Client: The target is Universal stress A from Anthozoa, possibly a single domain of it: MATETKQRVVLIPVDASDLCEKAFHWYVENMHHKGDKLIIFHCHEFHPPTFPHALESVEWKKLVDEHEEKLKALETKYKAKCETEQISARILVHGGSIGPEICKCAETECVTSIVIASRGHGTIRRTVLGSTSDFVLHHAHVPVVIVPKTKGKH

The starting 64-residue minibinder is: SEILYQNNSGVYIMEIMLGMARTRKQLEIAYDDTQRRLRKETHPEVIREYQAILAEAAARIAAQ

In silico complex, binder last:
């Protein structure tokens, strides 16, 4: 058997939600080994206004500035978390469709597994999986760990 | 612990801006914003992506 003895590379997709913080902490407590590479990945969707002079408008500039401030805050949060836990990591930020970008990142970065929070917002057809985690589960080519909500929390 | 950053969000925003642009003025705004971002960028892959956006914007400006 040609077994790769390569570096473990773990991808943790995050947004600003508390559920993503719980997924990060689960990874730290239960999965992390010294020498593993960690990629903290954020993907954002940006929905520009569609009116004819949007690009020339104050509204466009405000949207971009607010968006970039949110990204800076997110990067600062996870940098601090990694420093507190003494874990080396890459923080990688892309824009696009969130599920597909996570899967693309996993392929591009040759990750060995994905650790993802179970929910964002949206459908309640299944209370365990949101649309992003559902997409990733069905399209990723590596093991996926889905971290659920804390038991007993409503 | 060592933390490395790679932020492609600006590239994505500039790609959207370029896709929305219809007039020469709008193309020039996209070009200028991309150039400003490129001057501050240090990551080789991100630099390459901004350069591609500049090249496309310039070509479209020239075709006006």
């Amino acid at each position: 058997m040609a077994t790769e003895t390569k570096q473990r590379v773990v991808l943790i997709p995050v947004d600003a939600s508390d559920l993503c913080e719980k997924a990060f902490h689960w990874y730290v407590e239960n999965m992390h080994h010294k020498g593993d590479k960690l990629i903290i990945f954020h993907c954002h969707e940006f929905h520009p206004p569609t009116f004819p002079h949007a690009l020339e408008s104050v509204e466009w500039k405000k949207l971009v500035d607010e968006h970039e401030e949110k990204l800076k805050a997110l990067e600062t949060k996870y940098k601090a978390k990694c420093e507190t836990e003494q874990i080396s990591a890459r923080i990688l930020v892309h824009g696009g469709s969130i599920g597909p970008e996570i899967c693309k990142c996993a392929e591009t970065e040759c990750v060995t597994s994905i650790v993802i929070a179970s929910r964002g917002h949206g459908t309640i057809r299944r209370t365990v999986l949101g649309s992003t985690s559902d997409f990733v589960l069905h399209h990723a080519h590596v093991p996926v760990v889905i971290v659920p909500k804390t038991k007993g929390k409503h | 612990s060592e933390i490395l950053y790679q932020n492609n969000s600006g590239v994505y925003i500039m790609e959207i801006m370029l896709g929305m642009a219809r007039t020469r003025k709008q193309l020039e705004i996209a070009y200028d914003d991309t150039q400003r971002r490129l001057r501050k960028e240090t990551h080789p892959e991100v630099i390459r992506e901004y350069q591609a956006i500049l090249a496309e914007a310039a070509a479209r400006i020239a075709a006006q």

Where do they meet?

Consultant: The binder's strand pairs with the target strand running through A89, I91 and V93. Its first helix lies against target H44, F46, P48 and W60, and its second reaches target L55 and E56. All structures and outcomes here are computed, not measured.

Client: Take Q6W/N7F/A21L. Binder Q6 pairs with target I91 and V93, N7 touches V93, and A21 grazes L55. Is predicted binding up, down or flat?

Consultant: Far down. The binder shifts, with W6 against target K79 and F7 against L71, E75, I91 and V93. The original strand pairing is disrupted, possibly by the added bulk.

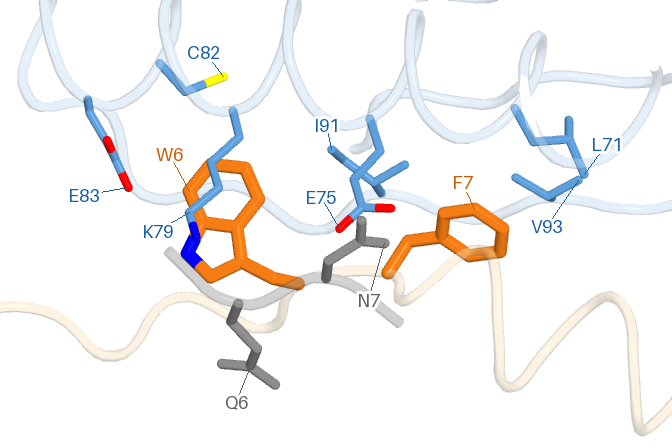
Q6W and N7F (orange) near target K79, I91 and V93 (blue), with the old binder overlaid on the new pose and its side chains gray. Only one of the repeated predictions is pictured each time, with dashes for its possible hydrogen bonds; the discussion ignores those that don't recur across predictions.

Client: M20 rests on target P48, L55 and W60. How does M20Q change modelled binding?

Consultant: It boosts it, making this the working design. Q20 touches target T50 and W60 and hydrogen-bonds to the P49 backbone. The amide probably satisfies an exposed backbone group, which methionine cannot do well.

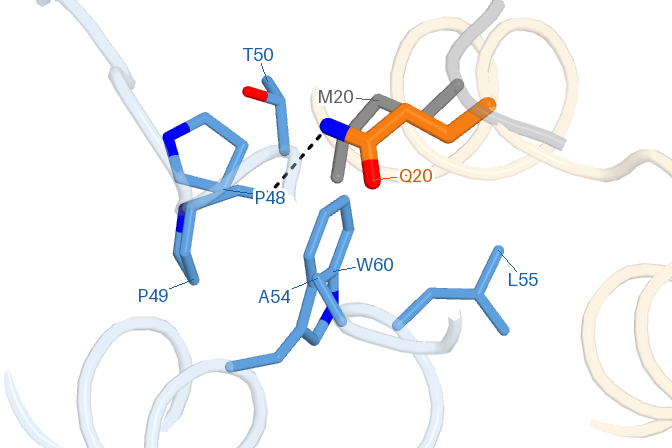
M20Q beside target P49, T50 and W60.

Client: L4 pairs with target A89 and I91, Y5 lies on E75, I91 and V93, and I29 on L55 and E56. Briefly, L4K/Y5R/I29Y and predicted binding?

Consultant: Impairs it severely. The binder moves: K4 loses its pairing, R5 goes to target H94 and K104, and Y29 to S57, W60 and K61. The new charges may suit this partly hydrophobic strand edge poorly.

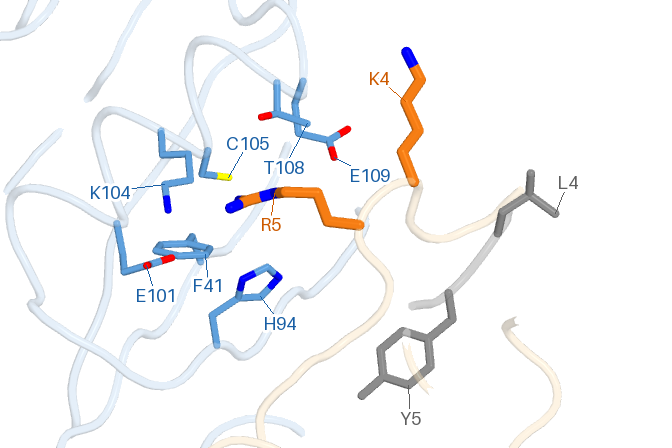
L4K and Y5R near target H94, K104 and E109, with the old binder overlaid on the new pose.

Client: E2 bonds to target S88 and A89, Q6 now hydrogen-bonds to R90, and N8 to V93 and H94. Is E2D/Q6E/N8Y predicted to be better, worse or the same?

Consultant: Better, and it becomes the working design. The backbone pairing holds, E6 forms a salt bridge with target R90, and Y8 covers L92 and H94. Either could help, but no mutant separates them.

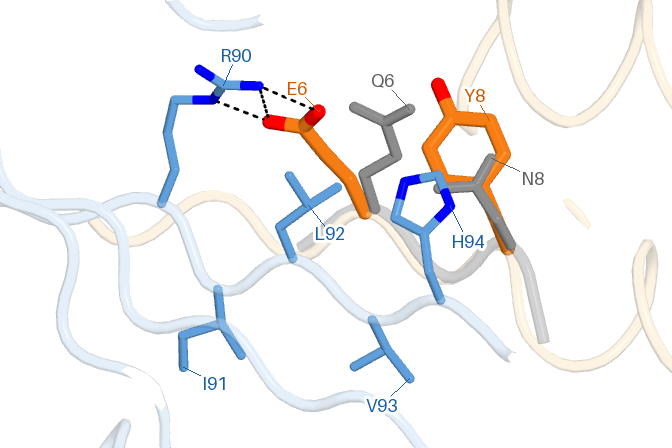
Q6E and N8Y with target R90, L92 and H94.

Client: D2 holds target S88 and A89, I16 touches F46 and P48, and K25 forms a salt bridge with E56. Which way does D2G/I16Q/K25V move the prediction?

Consultant: Down. G2 keeps its backbone bonds, but Q16 leaves target F46, the salt bridge goes, and binder S1 loses its contacts. A floppier strand or poorer hydrophobic cover could be responsible.

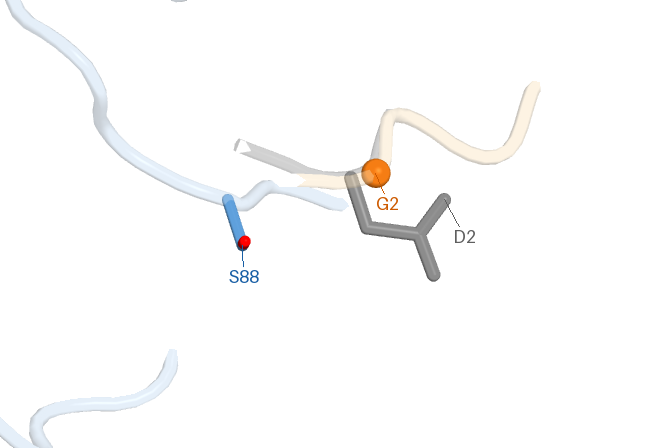
D2G beside target S88.

Client: What does I29Y alone do to computed binding, at its spot on target L55 and E56?

Consultant: It leaves it about as is, so I29 stays. Y29 touches the same residues, though binder K25 loses its salt bridge. That suggests the strand mutations drove the L4K/Y5R/I29Y decline.

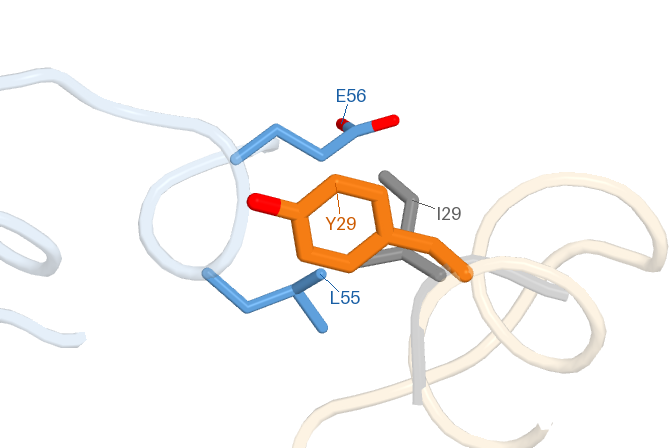
I29Y against target L55 and E56.

Client: S1 touches target Q86 and I87, L4 touches R90, N7 skims L71 and V93, and K25 pairs with E56. S1V/L4I/N7S/K25R and predicted binding?

Consultant: Improves it, giving a new working design. V1 and I4 keep the terminal contacts and backbone pairing, S7 settles on target V93, and R25 only brushes E56. The contacts offer no clear explanation, though valine and isoleucine generally favor strands.

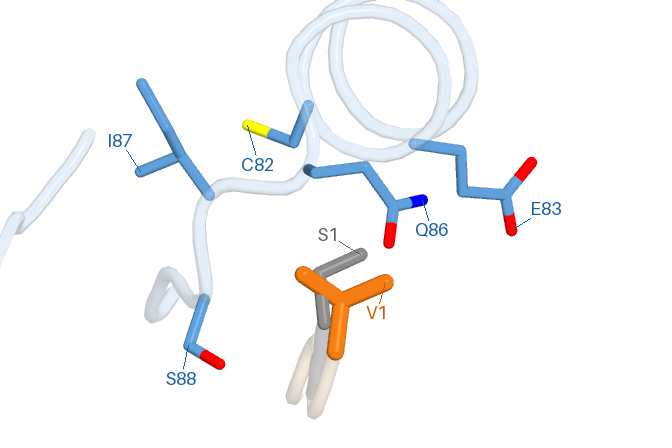
S1V near target Q86 and I87.

Client: Y12 sits against target H44, F46, G95 and G96. Does Y12S model as better, worse or the same?

Consultant: Much worse. S12 hardly reaches even target G95. Glycines leave room for a ring to lie close to the backbone, and serine is probably too small to fill it.

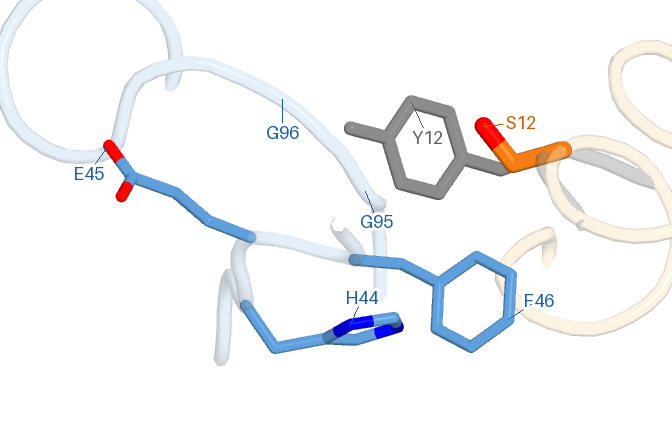
Y12S with target H44, F46, G95 and G96.

Client: E6L/Y12F/M17L/I29W alters that ring, the bridge to target R90, M17 on L55 and W60, and I29 on L55 and E56. Up, down or flat?

Consultant: Down, in the prediction. F12 keeps tyrosine's contacts, but L6 cannot form the salt bridge, and L17 and W29 both miss target L55. Those losses are plausible causes, though none is isolated.

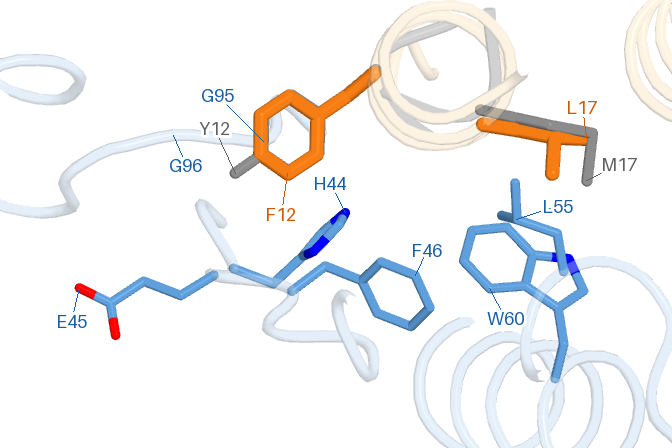
Y12F and M17L near target H44, F46, L55 and W60.

Client: Back at the patch around target H44 and G95, how does Y12H change expected binding?

Consultant: It leaves it roughly unchanged, and Y12 stays. H12 retains only target G95, so the full set of tyrosine contacts seems dispensable. Compared with serine, a ring over G95 may be enough.

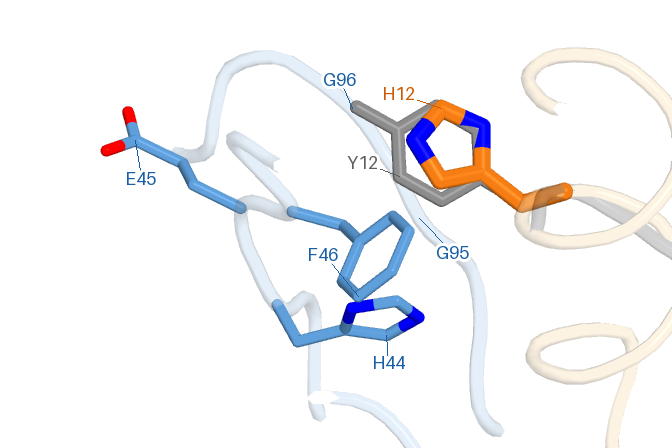
Y12H with target H44, F46 and G95.

Client: E6 bridges to target R90, S7 touches V93, Y12 covers the glycine patch, and M17 meets L55 and W60. E6L/S7D/Y12S/M17F and modelled binding?

Consultant: Impairs it heavily. F17 keeps its partners and S12 hydrogen-bonds to the target G95 backbone, but E6's bridge is gone, D7 makes little contact, and binder S9 leaves target H44. Y12S alone could account for a drop this large.

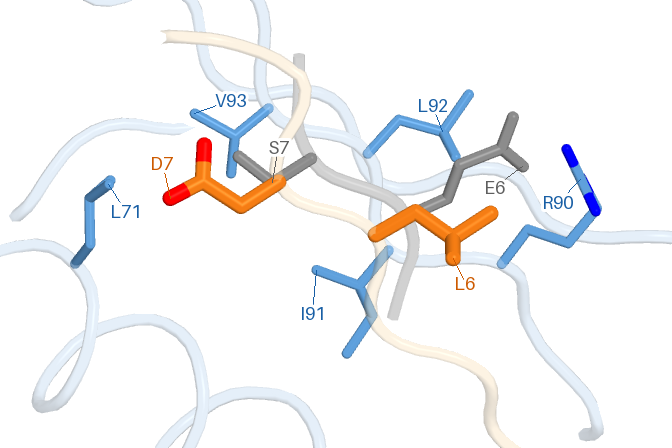
E6L and S7D near target L71, R90 and V93.

Client: A21, in the loop between the binder's helices, only grazes target L55. Is A21L predicted to be better, worse or the same?

Consultant: Far worse. L21 does contact target L55, but binder Q26 and I29 lose it, and Q20 loses its bond to target P49. Leucine seems to crowd its neighbors, and may also have hurt Q6W/N7F/A21L.

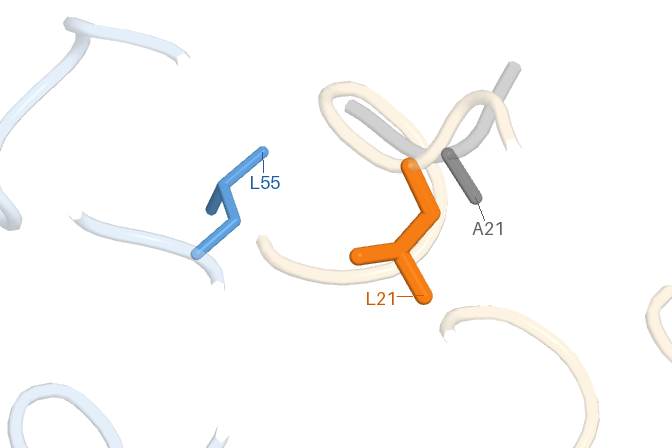
A21L beside target L55.

Client: S9 hydrogen-bonds to target H44, Y12 lies on H44, F46 and the glycines, and Q26 bonds to H53 and E56. Where does S9E/Y12R/Q26I send predicted binding?

Consultant: Sharply down. E9 and I26 have no lasting target contact, R12 meets target P52 instead, and binder M17 leaves L55 and W60. Removing several anchors together probably loosens both helices.

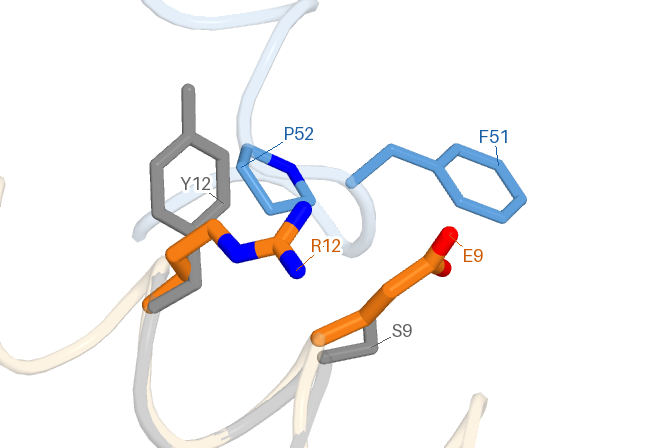
S9E and Y12R near target F51 and P52, with the old binder overlaid on the new pose.

Client: V1 touches target Q86 and I87, Y5 touches E75, I91 and V93, S7 touches V93, and T23 has no regular partner. What is expected of V1E/Y5F/S7V/T23D?

Consultant: It erodes predicted binding badly. E1 loses contact, D23 just skims target S57, F5 moves to K79, C82, E83 and A89, and V7 to E75 and I91. The strand apparently slips register, with F5 taking roughly I3's place.

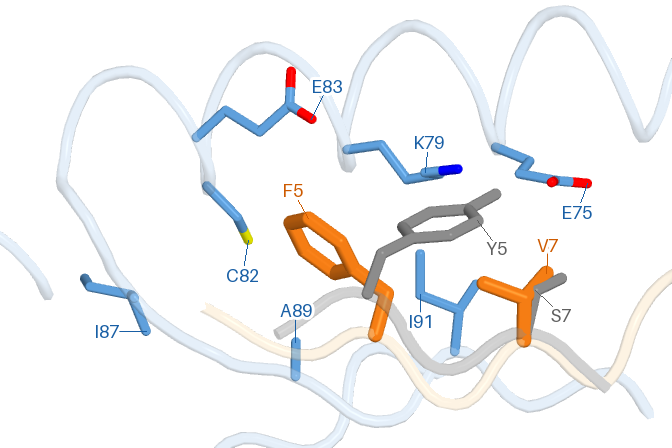
Y5F and S7V near target E75, C82 and I91, with the old binder overlaid on the new pose.

Client: Y8 covers target L92 and H94, S9 bonds to H44, I16 meets F46 and P48, and I29 meets L55 and E56. Y8R/S9D/I16V/I29F and computed binding?

Consultant: Impairs it greatly. V16 keeps its partners, but R8 gives up target L92, D9 trades H44 for H67, and F29 moves to S57 and W60. Binder Q20 also loses its backbone bond, so the helices probably sit less well.

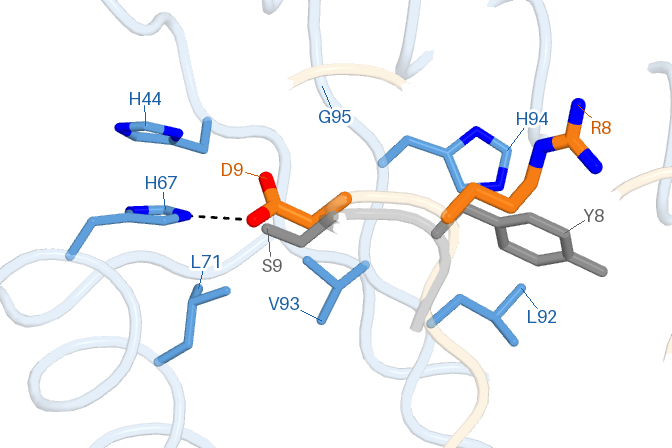
Y8R and S9D near target H44, H67, L92 and H94.

Client: Y8 lies on target L92 and H94, Y12 on H44, F46 and the glycines, and I13 on F46 and V64. Better, worse or the same with Y8S/Y12F/I13R?

Consultant: Predicted far worse. R13 gains salt bridges with target D65 and E68, but S8 loses the ring's packing, F12 leaves the glycines for H67 and L71, and binder I4 unpairs from target I91. The new bridges seem not to compensate.

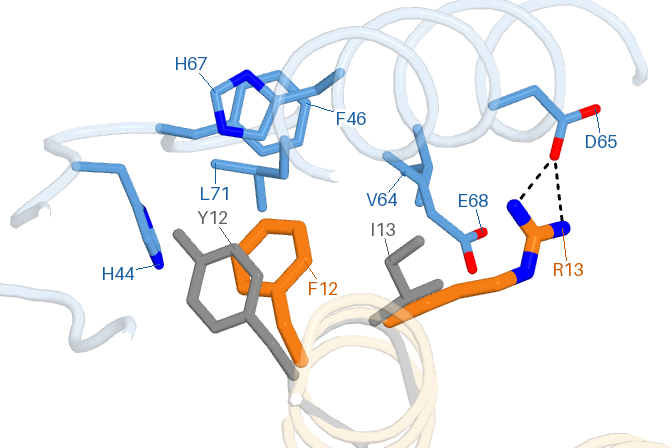
Y12F and I13R near target D65, H67 and E68, with the old binder overlaid on the new pose.

Client: Which design comes out best?

Consultant: The one carrying M20Q, E2D/Q6E/N8Y and S1V/L4I/N7S/K25R. It is predicted to bind far better than the start, with a confidently modelled interface: VDIIYESYSGVYIMEIMLGQARTRRQLEIAYDDTQRRLRKETHPEVIREYQAILAEAAARIAAQ

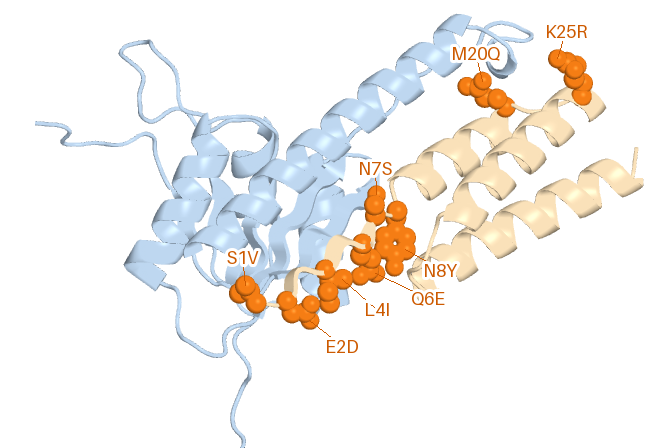
The final complex, with the target pale blue, the binder pale orange and the mutated side chains as orange spheres.

Client: So what does this target want?

Consultant: The predictions favor a binder strand held in register along target A89, I91 and V93, with hydrophobic residues at binder positions 3 and 4 and tyrosine at 5. An acid at 6 facing target R90 and a ring at 8 over L92 and H94 look useful, though their evidence comes from combined mutations.

In the binder's helices, they favor tyrosine or histidine at 12 over target G95, and glutamine at 20 for the P49 backbone. The best design also keeps serine at 9 for target H44, hydrophobic residues at 13, 16 and 17 against F46, P48, L55 and W60, and glutamine at 26 for H53 and E56. Position 29 tolerates tyrosine.

Avoid shrinking 12 to serine or enlarging 21 to leucine. Be wary of positive charges at 4 and 5, bulky rings at 6 and 7, acids at 9, and new contacts that displace the strand.